# A helical minibinder against an NlpC/P60 domain-containing protein

The site on this NlpC/P60 domain-containing protein, from the Terrabacteria group, posed a problem of mixed chemistry. A largely nonpolar N-terminal helix lay beside a more polar surface bearing several acidic side chains, and one binder had to complement both. All structures and binding effects described here were computed from modelled interfaces, and none was measured.

Target sequence: MLIHRTFPQRVRTLVLACALSATMVAMSAPEASADQGAIESPFTKVEDFASDIKDYVGSVADKAEKEAARKQRAADRAAVVAEADDQLGVPYVYGGTTPSGFDCSGFTRWVYEHALGIDLPRTAAEQSALGKSVPMDKLVPGDLLFWGSGSGVYHVGIYAGDGEYIHASTGGGRVMRATFDYFAPSFAKRLI

The starting design was a 93-residue minibinder that met the target with two helices.

Starting sequence: MSLILRLIIASNLKTIAEMEEDIQQLKERYQEMQEKEERENQELAKPPSYSRQSYERYQRRMQRREKAFQARLKARQAQLAIAIALTRIIIHA

Here is the predicted structure of the unmutated complex.
């Protein structure tokens, strides 16, 4: 199977190739190649210069790629919370998976599918197996919050930031915002 | 022109073609998403499920997704244009 590069990785590779090509063209000019000194061969000086340019260009490309990824993750997280907020007031319905009525995991499944095109499994317990574990003091918007443990996970919600989460509440009978003071989750998972 | 430069140019042209294909795939995936959302909205619009709130949610979601798509598309098209321009410089050096 061929290794697939992302679009930013392809741009980075092309920029590095262009920088190297420009260096090679400049070094093939008669005035540049005529400056051959002492023992050090001109190819050693060209290789050192090309290596320095490659390292610099690579560092700039890496920094730009990381910044773009950070912005994309922030945008994705905001999209999840926005979709969740749009469902406020939708009735809780056992087994519900649409804006006509949601249960807890049907709500999170709808939100992730419609915000980002990410398909979640049907139950809260199955959803709790996904993603990376997150310390409760390091939550970001979009993190999934779970109540219970292991196969006993029985509820799920979406962290919205600032100590608030959004969930389809059995007790509240609808999709609503809540705080940890009222009903604190057991653990969290990060998908994005 | 040196053999190394010819190989770099060929590699760049292949990368440009891959970038063009990725842009086409982005457009196709967005169209597929639009078609799916339209089908879901049509099902929710049928009685007894019809709700003005449901239609308004759909509209807000589609507006957000269109904005995100246009931003991604514009950025990738700009990067492609730069890649083409840079490769032309190497060819004519």

Each mutant was made from, and compared with, the best design up to that point, called the baseline.

## Contacts along both binder helices

R60H, in binder helix 2, was predicted to weaken binding greatly. The arginine had formed a salt bridge with target D86, whereas the mutant could not be placed reliably on the target. Histidine is shorter and mostly uncharged at neutral pH, so it probably lacked both the reach and the charge for that pairing. R60 was retained.

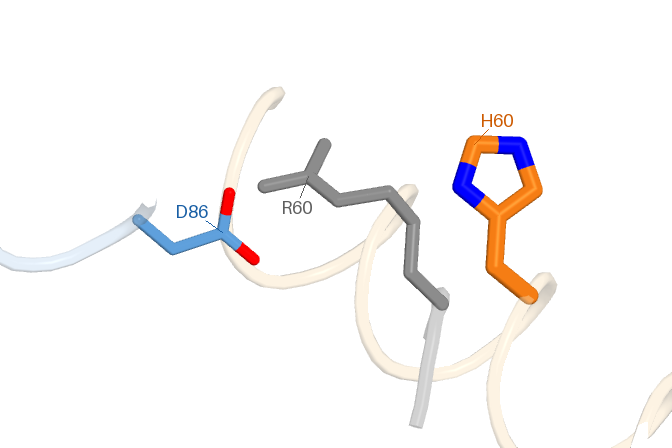
R60H beside target D86, with the old side chain in gray, the new one in orange and target residues in blue. Throughout, dashed lines are the polar contacts of just the one model drawn; the text counts only contacts that most of the models share.

With N12W + K36F, both in helix 1, predicted affinity decreased sharply, and the pair was set aside. Binder N12 had rested against target L14, and binder K36 had formed a salt bridge with target E113. No dependable bound arrangement emerged for the mutant. Tryptophan may have crowded the target helix, and phenylalanine could not replace an ion pair, but the two effects were not separated.

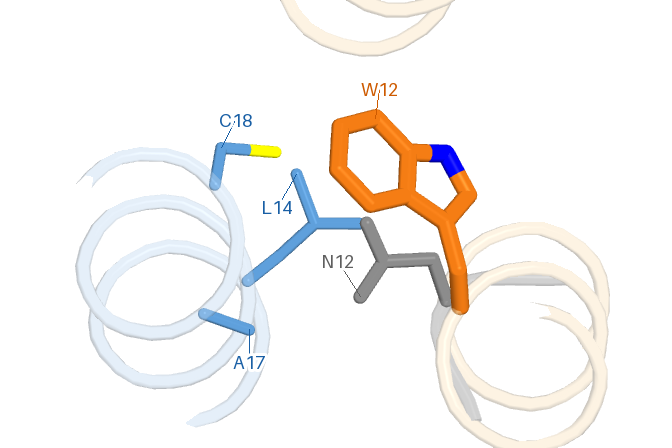
N12W near target L14, A17 and C18, with the mutant laid onto the baseline pose.

M19A + R76F made the design far less likely to bind, by the model, and was also dropped. Binder M19 in helix 1 and R76 in helix 2 had both contacted target F7, and the mutant's position was uncertain. Alanine removed most of a flexible nonpolar side chain, while phenylalanine introduced a rigid ring. Either could have spoiled the fit around F7.

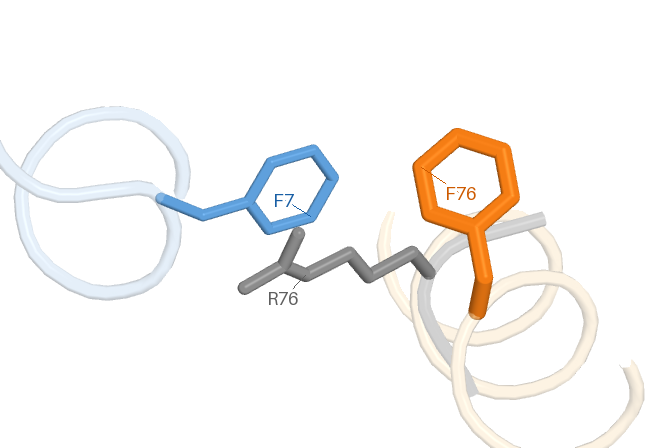
R76F beside target F7, with the mutant superimposed on the baseline pose.

R72K, in helix 2, was predicted to be helpful and became the baseline. The arginine had formed a salt bridge with target D76, whereas the lysine only grazed target Q72. That salt bridge was apparently dispensable, although the contacts did not explain the gain.

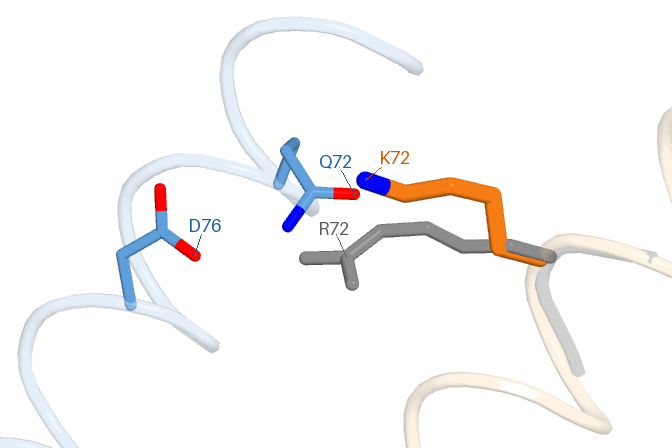
R72K with target Q72 and D76.

## The nonpolar stretch of the target's N-terminal helix

A83L + I90L, toward the end of helix 2, increased predicted affinity, and both mutations were carried forward. Binder A83 had touched only target L14, while L83 also reached A17 and C18. At binder position 90, packing moved from target C18 and S21 to S21, M24 and V25. Leucine plausibly suited this stretch by covering more of its nonpolar surface, though neither mutation could be credited alone.

The pose also shifted. Binder N12 gained a hydrogen bond to target S21, and binder M19 and D22 gained packing against target L14 and R10, respectively. Binder I4, L5 and I8 lost their respective contacts with target M24, S21 and A17.

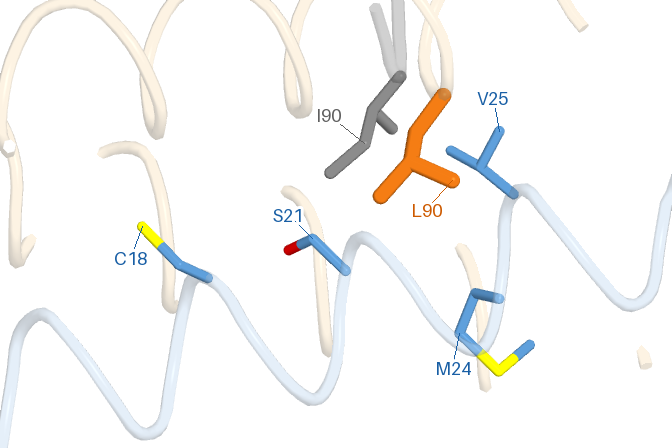
I90L among target C18, S21, M24 and V25.

R64F + L86S, both in helix 2, was predicted to be very harmful, so the baseline stood. Binder R64 had lain against target A82 and formed salt bridges with E83 and D86, while binder L86 had covered target C18, S21 and A22. The model found no convincing placement for the mutant. It had lost both a charge facing acidic residues and a nonpolar side chain facing the N-terminal helix, and either loss could have mattered.

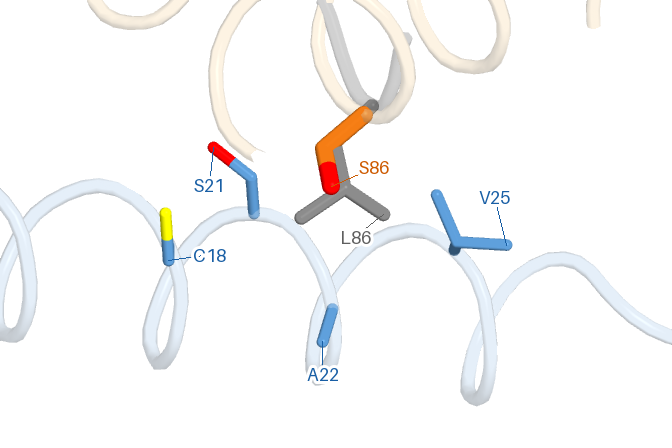
L86S near target C18, S21, A22 and V25, with the mutant overlaid on the baseline pose.

T15L + L86S was predicted to weaken binding and was not kept. In helix 1, T15 had only brushed target T13 and L14, and the new leucine settled against T13. Binder S86, however, kept just a marginal contact with target C18. Binder L83 also lost target A17, and binder L90 lost target M24. This thinner packing suggested that serine was too small and polar for the position, although L86S was never tested alone.

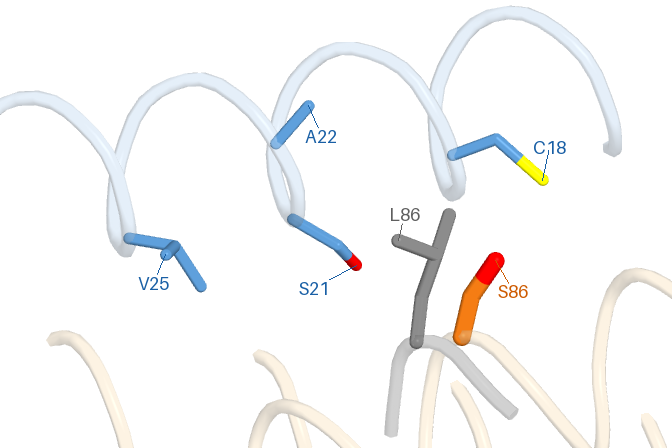
L86S, from the T15L + L86S mutant, with target C18, S21, A22 and V25.

N12I left the design less likely to bind, by the model, and N12 stayed. The mutation exchanged a hydrogen bond to target S21 for packing against target A17. Binder T15 and I82 gained contacts with target T13 and L14, but binder M19, E40 and L83 lost their packing against target L14, H114 and A17, respectively. Even on this mostly nonpolar helix, a polar partner for the serine hydroxyl seemed more useful than added hydrocarbon.

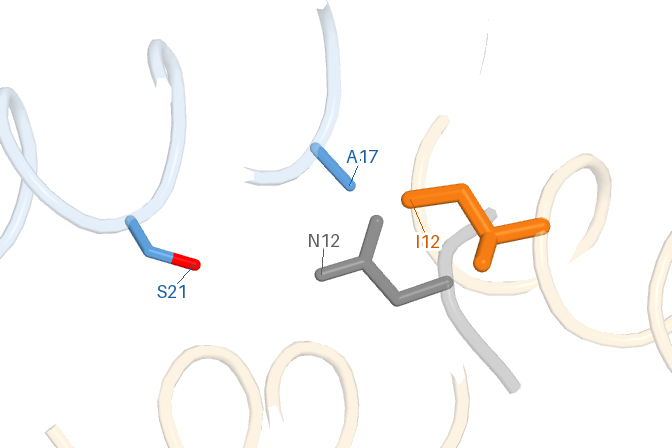
N12I beside target A17 and S21.

## The surface around target H114 and P99

R65H, in helix 2, was predicted to strengthen binding and entered the baseline. Histidine preserved the hydrogen bond that arginine had made to the backbone of target H114, and it added packing against target A115. Binder E40 stopped packing against H114 and came close to the like-charged target E113. Unlike binder R60, R65 had no salt bridge to lose, which may explain why a compact ring capable of hydrogen bonding suited this position.

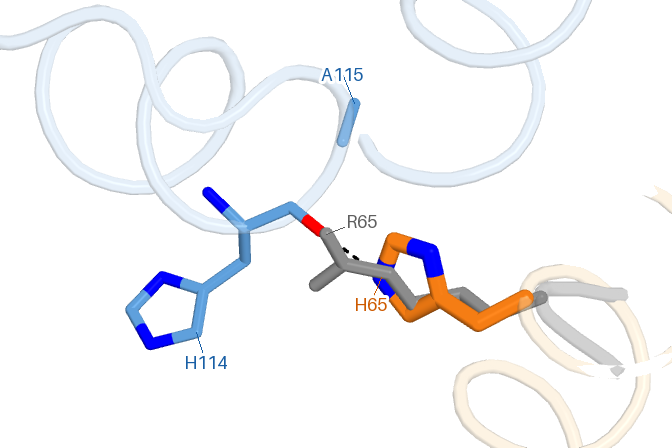
R65H next to target H114 and A115.

L44F, in helix 1, left predicted affinity about the same. Phenylalanine maintained the leucine's contact with P99, in a target loop, and also reached target W110, while binder E40 regained its packing against target H114. The extra contact brought no evident benefit, and L44 remained in the baseline.

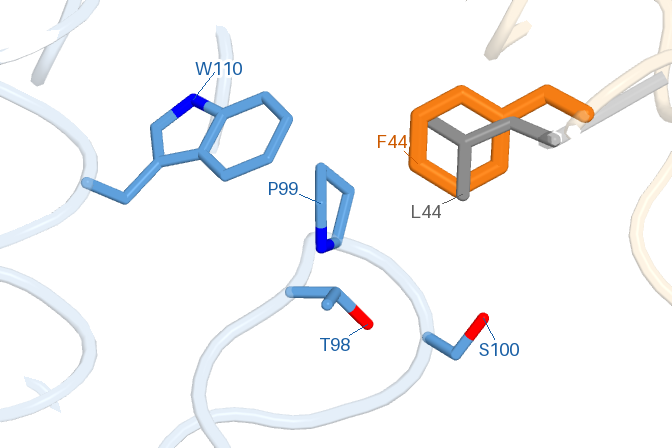
L44F with target T98, P99, S100 and W110.

## The start of the target's N-terminal helix

Predicted affinity increased with R76L, which was carried forward. Arginine at this helix 2 position had leaned on target F7, and leucine contacted both F7 and R10. New packing also appeared between binder L26 and target I3, binder K72 and target F7, and binder Q79 and target V15. Leucine probably offered the aromatic ring a better nonpolar partner while removing a positive charge near target R10. The earlier R76F had been coupled to M19A, so it did not show whether a ring would also fit.

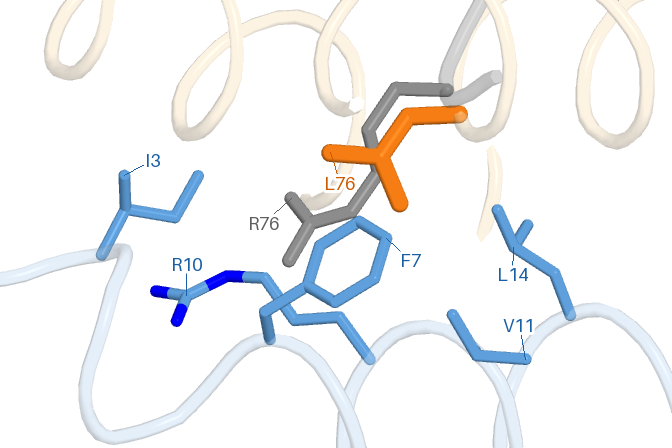
R76L among target I3, F7, R10, V11 and L14.

K72Q was predicted to be harmless but offered no advantage, so the lysine stayed. In this baseline, binder K72 hydrogen-bonded to target H4 and Q72 and packed against both, as well as against F7. Glutamine kept only the hydrogen bond to H4 and the packing against F7. Neither the positive charge nor the contact with target Q72 appeared essential.

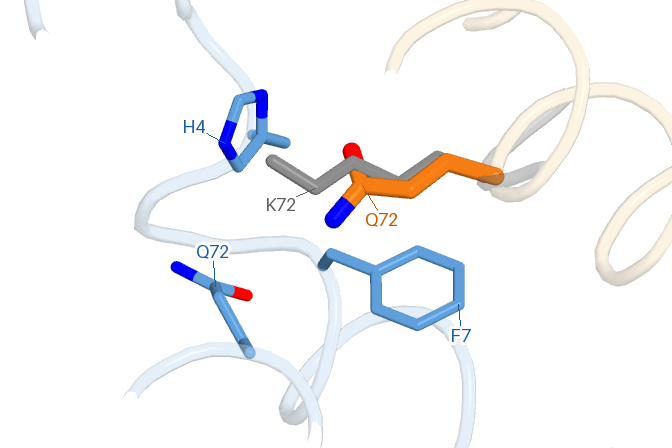
Binder mutation K72Q with target H4, F7 and Q72.

R29I, in helix 1, was predicted to weaken binding severely and was discarded. The arginine had made no consistent contact with the target, while isoleucine engaged target M1 and I3 in a shifted pose. Binder T15 gained packing against target T13 and L14, as did binder E18 against target R10. However, binder K36 lost its salt bridge to target E113, and binder E40 and R57 lost their hydrogen bonds to target H114 and the backbone of target D86, respectively. The new nonpolar contact may have drawn the binder away from these polar partners.

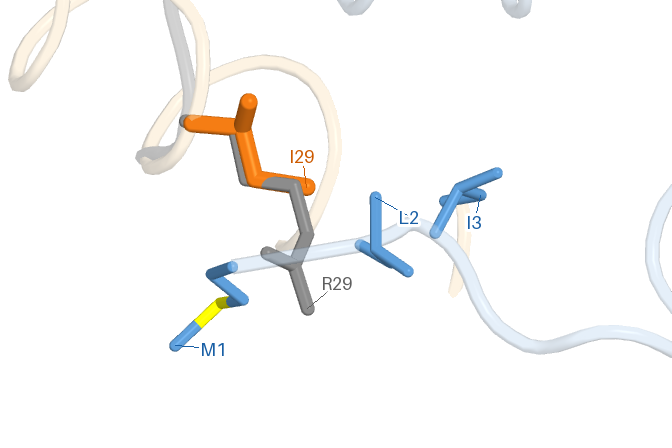
R29I near target M1, L2 and I3, with the baseline binder laid onto the new pose.

## The acidic patch and target H114

With R64Y, the design was much less likely to bind, by the model, and the arginine was kept. Binder R64 had contacted target A82 and paired with both E83 and D86, whereas the mutant had no well-defined binding position. Tyrosine can pack and form hydrogen bonds, but it probably could not stand in for a positive charge between neighbouring carboxylates. This was consistent with the outcome of R64F + L86S.

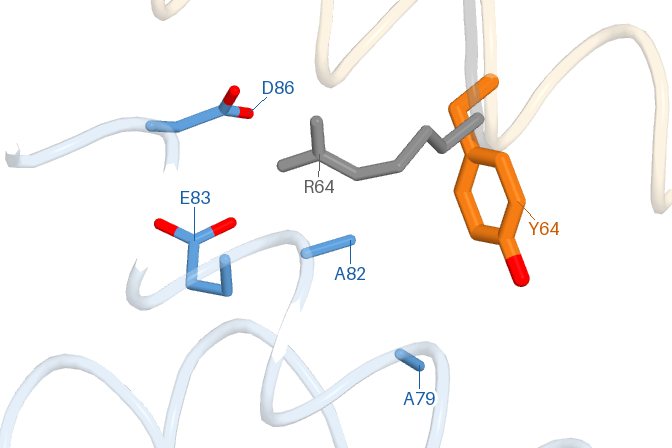
R64Y facing target A79, A82, E83 and D86.

E40A, in helix 1, caused a large decrease in predicted affinity and was not adopted. The glutamate had hydrogen-bonded to target H114, and the mutant could not be positioned with confidence. An alanine side chain cannot make that bond, which suggested that the interaction outweighed any repulsion from nearby target E113.

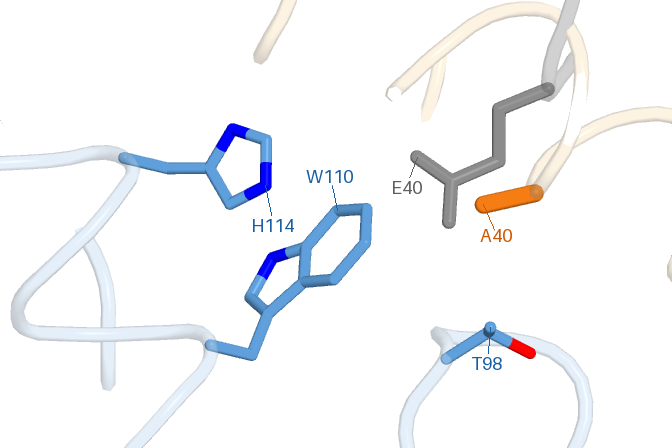
E40A with target T98, W110 and H114.

## The interface as a whole

The best design carried R65H + R72K + R76L + A83L + I90L. Its predicted affinity was far higher than that of the starting design, and its interface was modelled with confidence.

Final sequence: MSLILRLIIASNLKTIAEMEEDIQQLKERYQEMQEKEERENQELAKPPSYSRQSYERYQRRMQRHEKAFQAKLKALQAQLAILIALTRILIHA

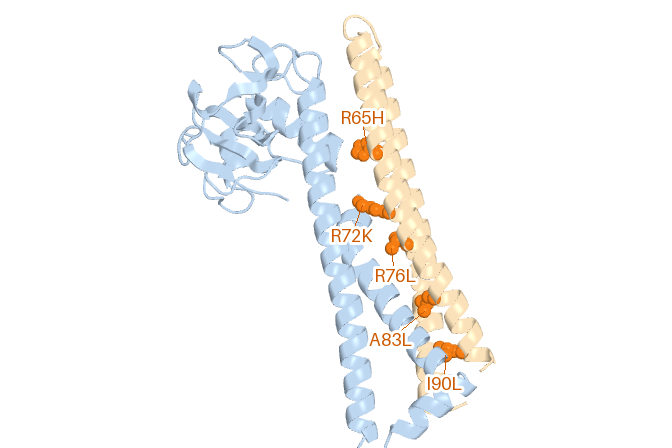
The final complex, with the target in pale blue, the binder in pale orange and the side chains that differ from the start as orange spheres.

Along the target's N-terminal helix, the predictions favored leucine at binder position 76, facing target F7 and R10, and at positions 83, 86 and 90, facing the stretch from target A17 to V25. The evidence for the latter three came only from paired mutations. Beside this nonpolar strip, they favored a small hydrogen-bonding residue, binder N12, opposite target S21.

On the polar surface, the predictions favored arginine at binder positions 60 and 64 against the target's E83 and D86 patch, glutamate at 40 for target H114, and histidine at 65 for the H114 backbone and A115. Binder K36 probably contributed through target E113, although it was never mutated alone. Binder position 72 accepted lysine or glutamine, and position 44 accepted leucine or phenylalanine. The changes to avoid, by the model, were removing the charges at 60 and 64, removing the hydrogen-bonding groups at 12 and 40, and adding nonpolar contact at the expense of the polar interactions, as at position 29.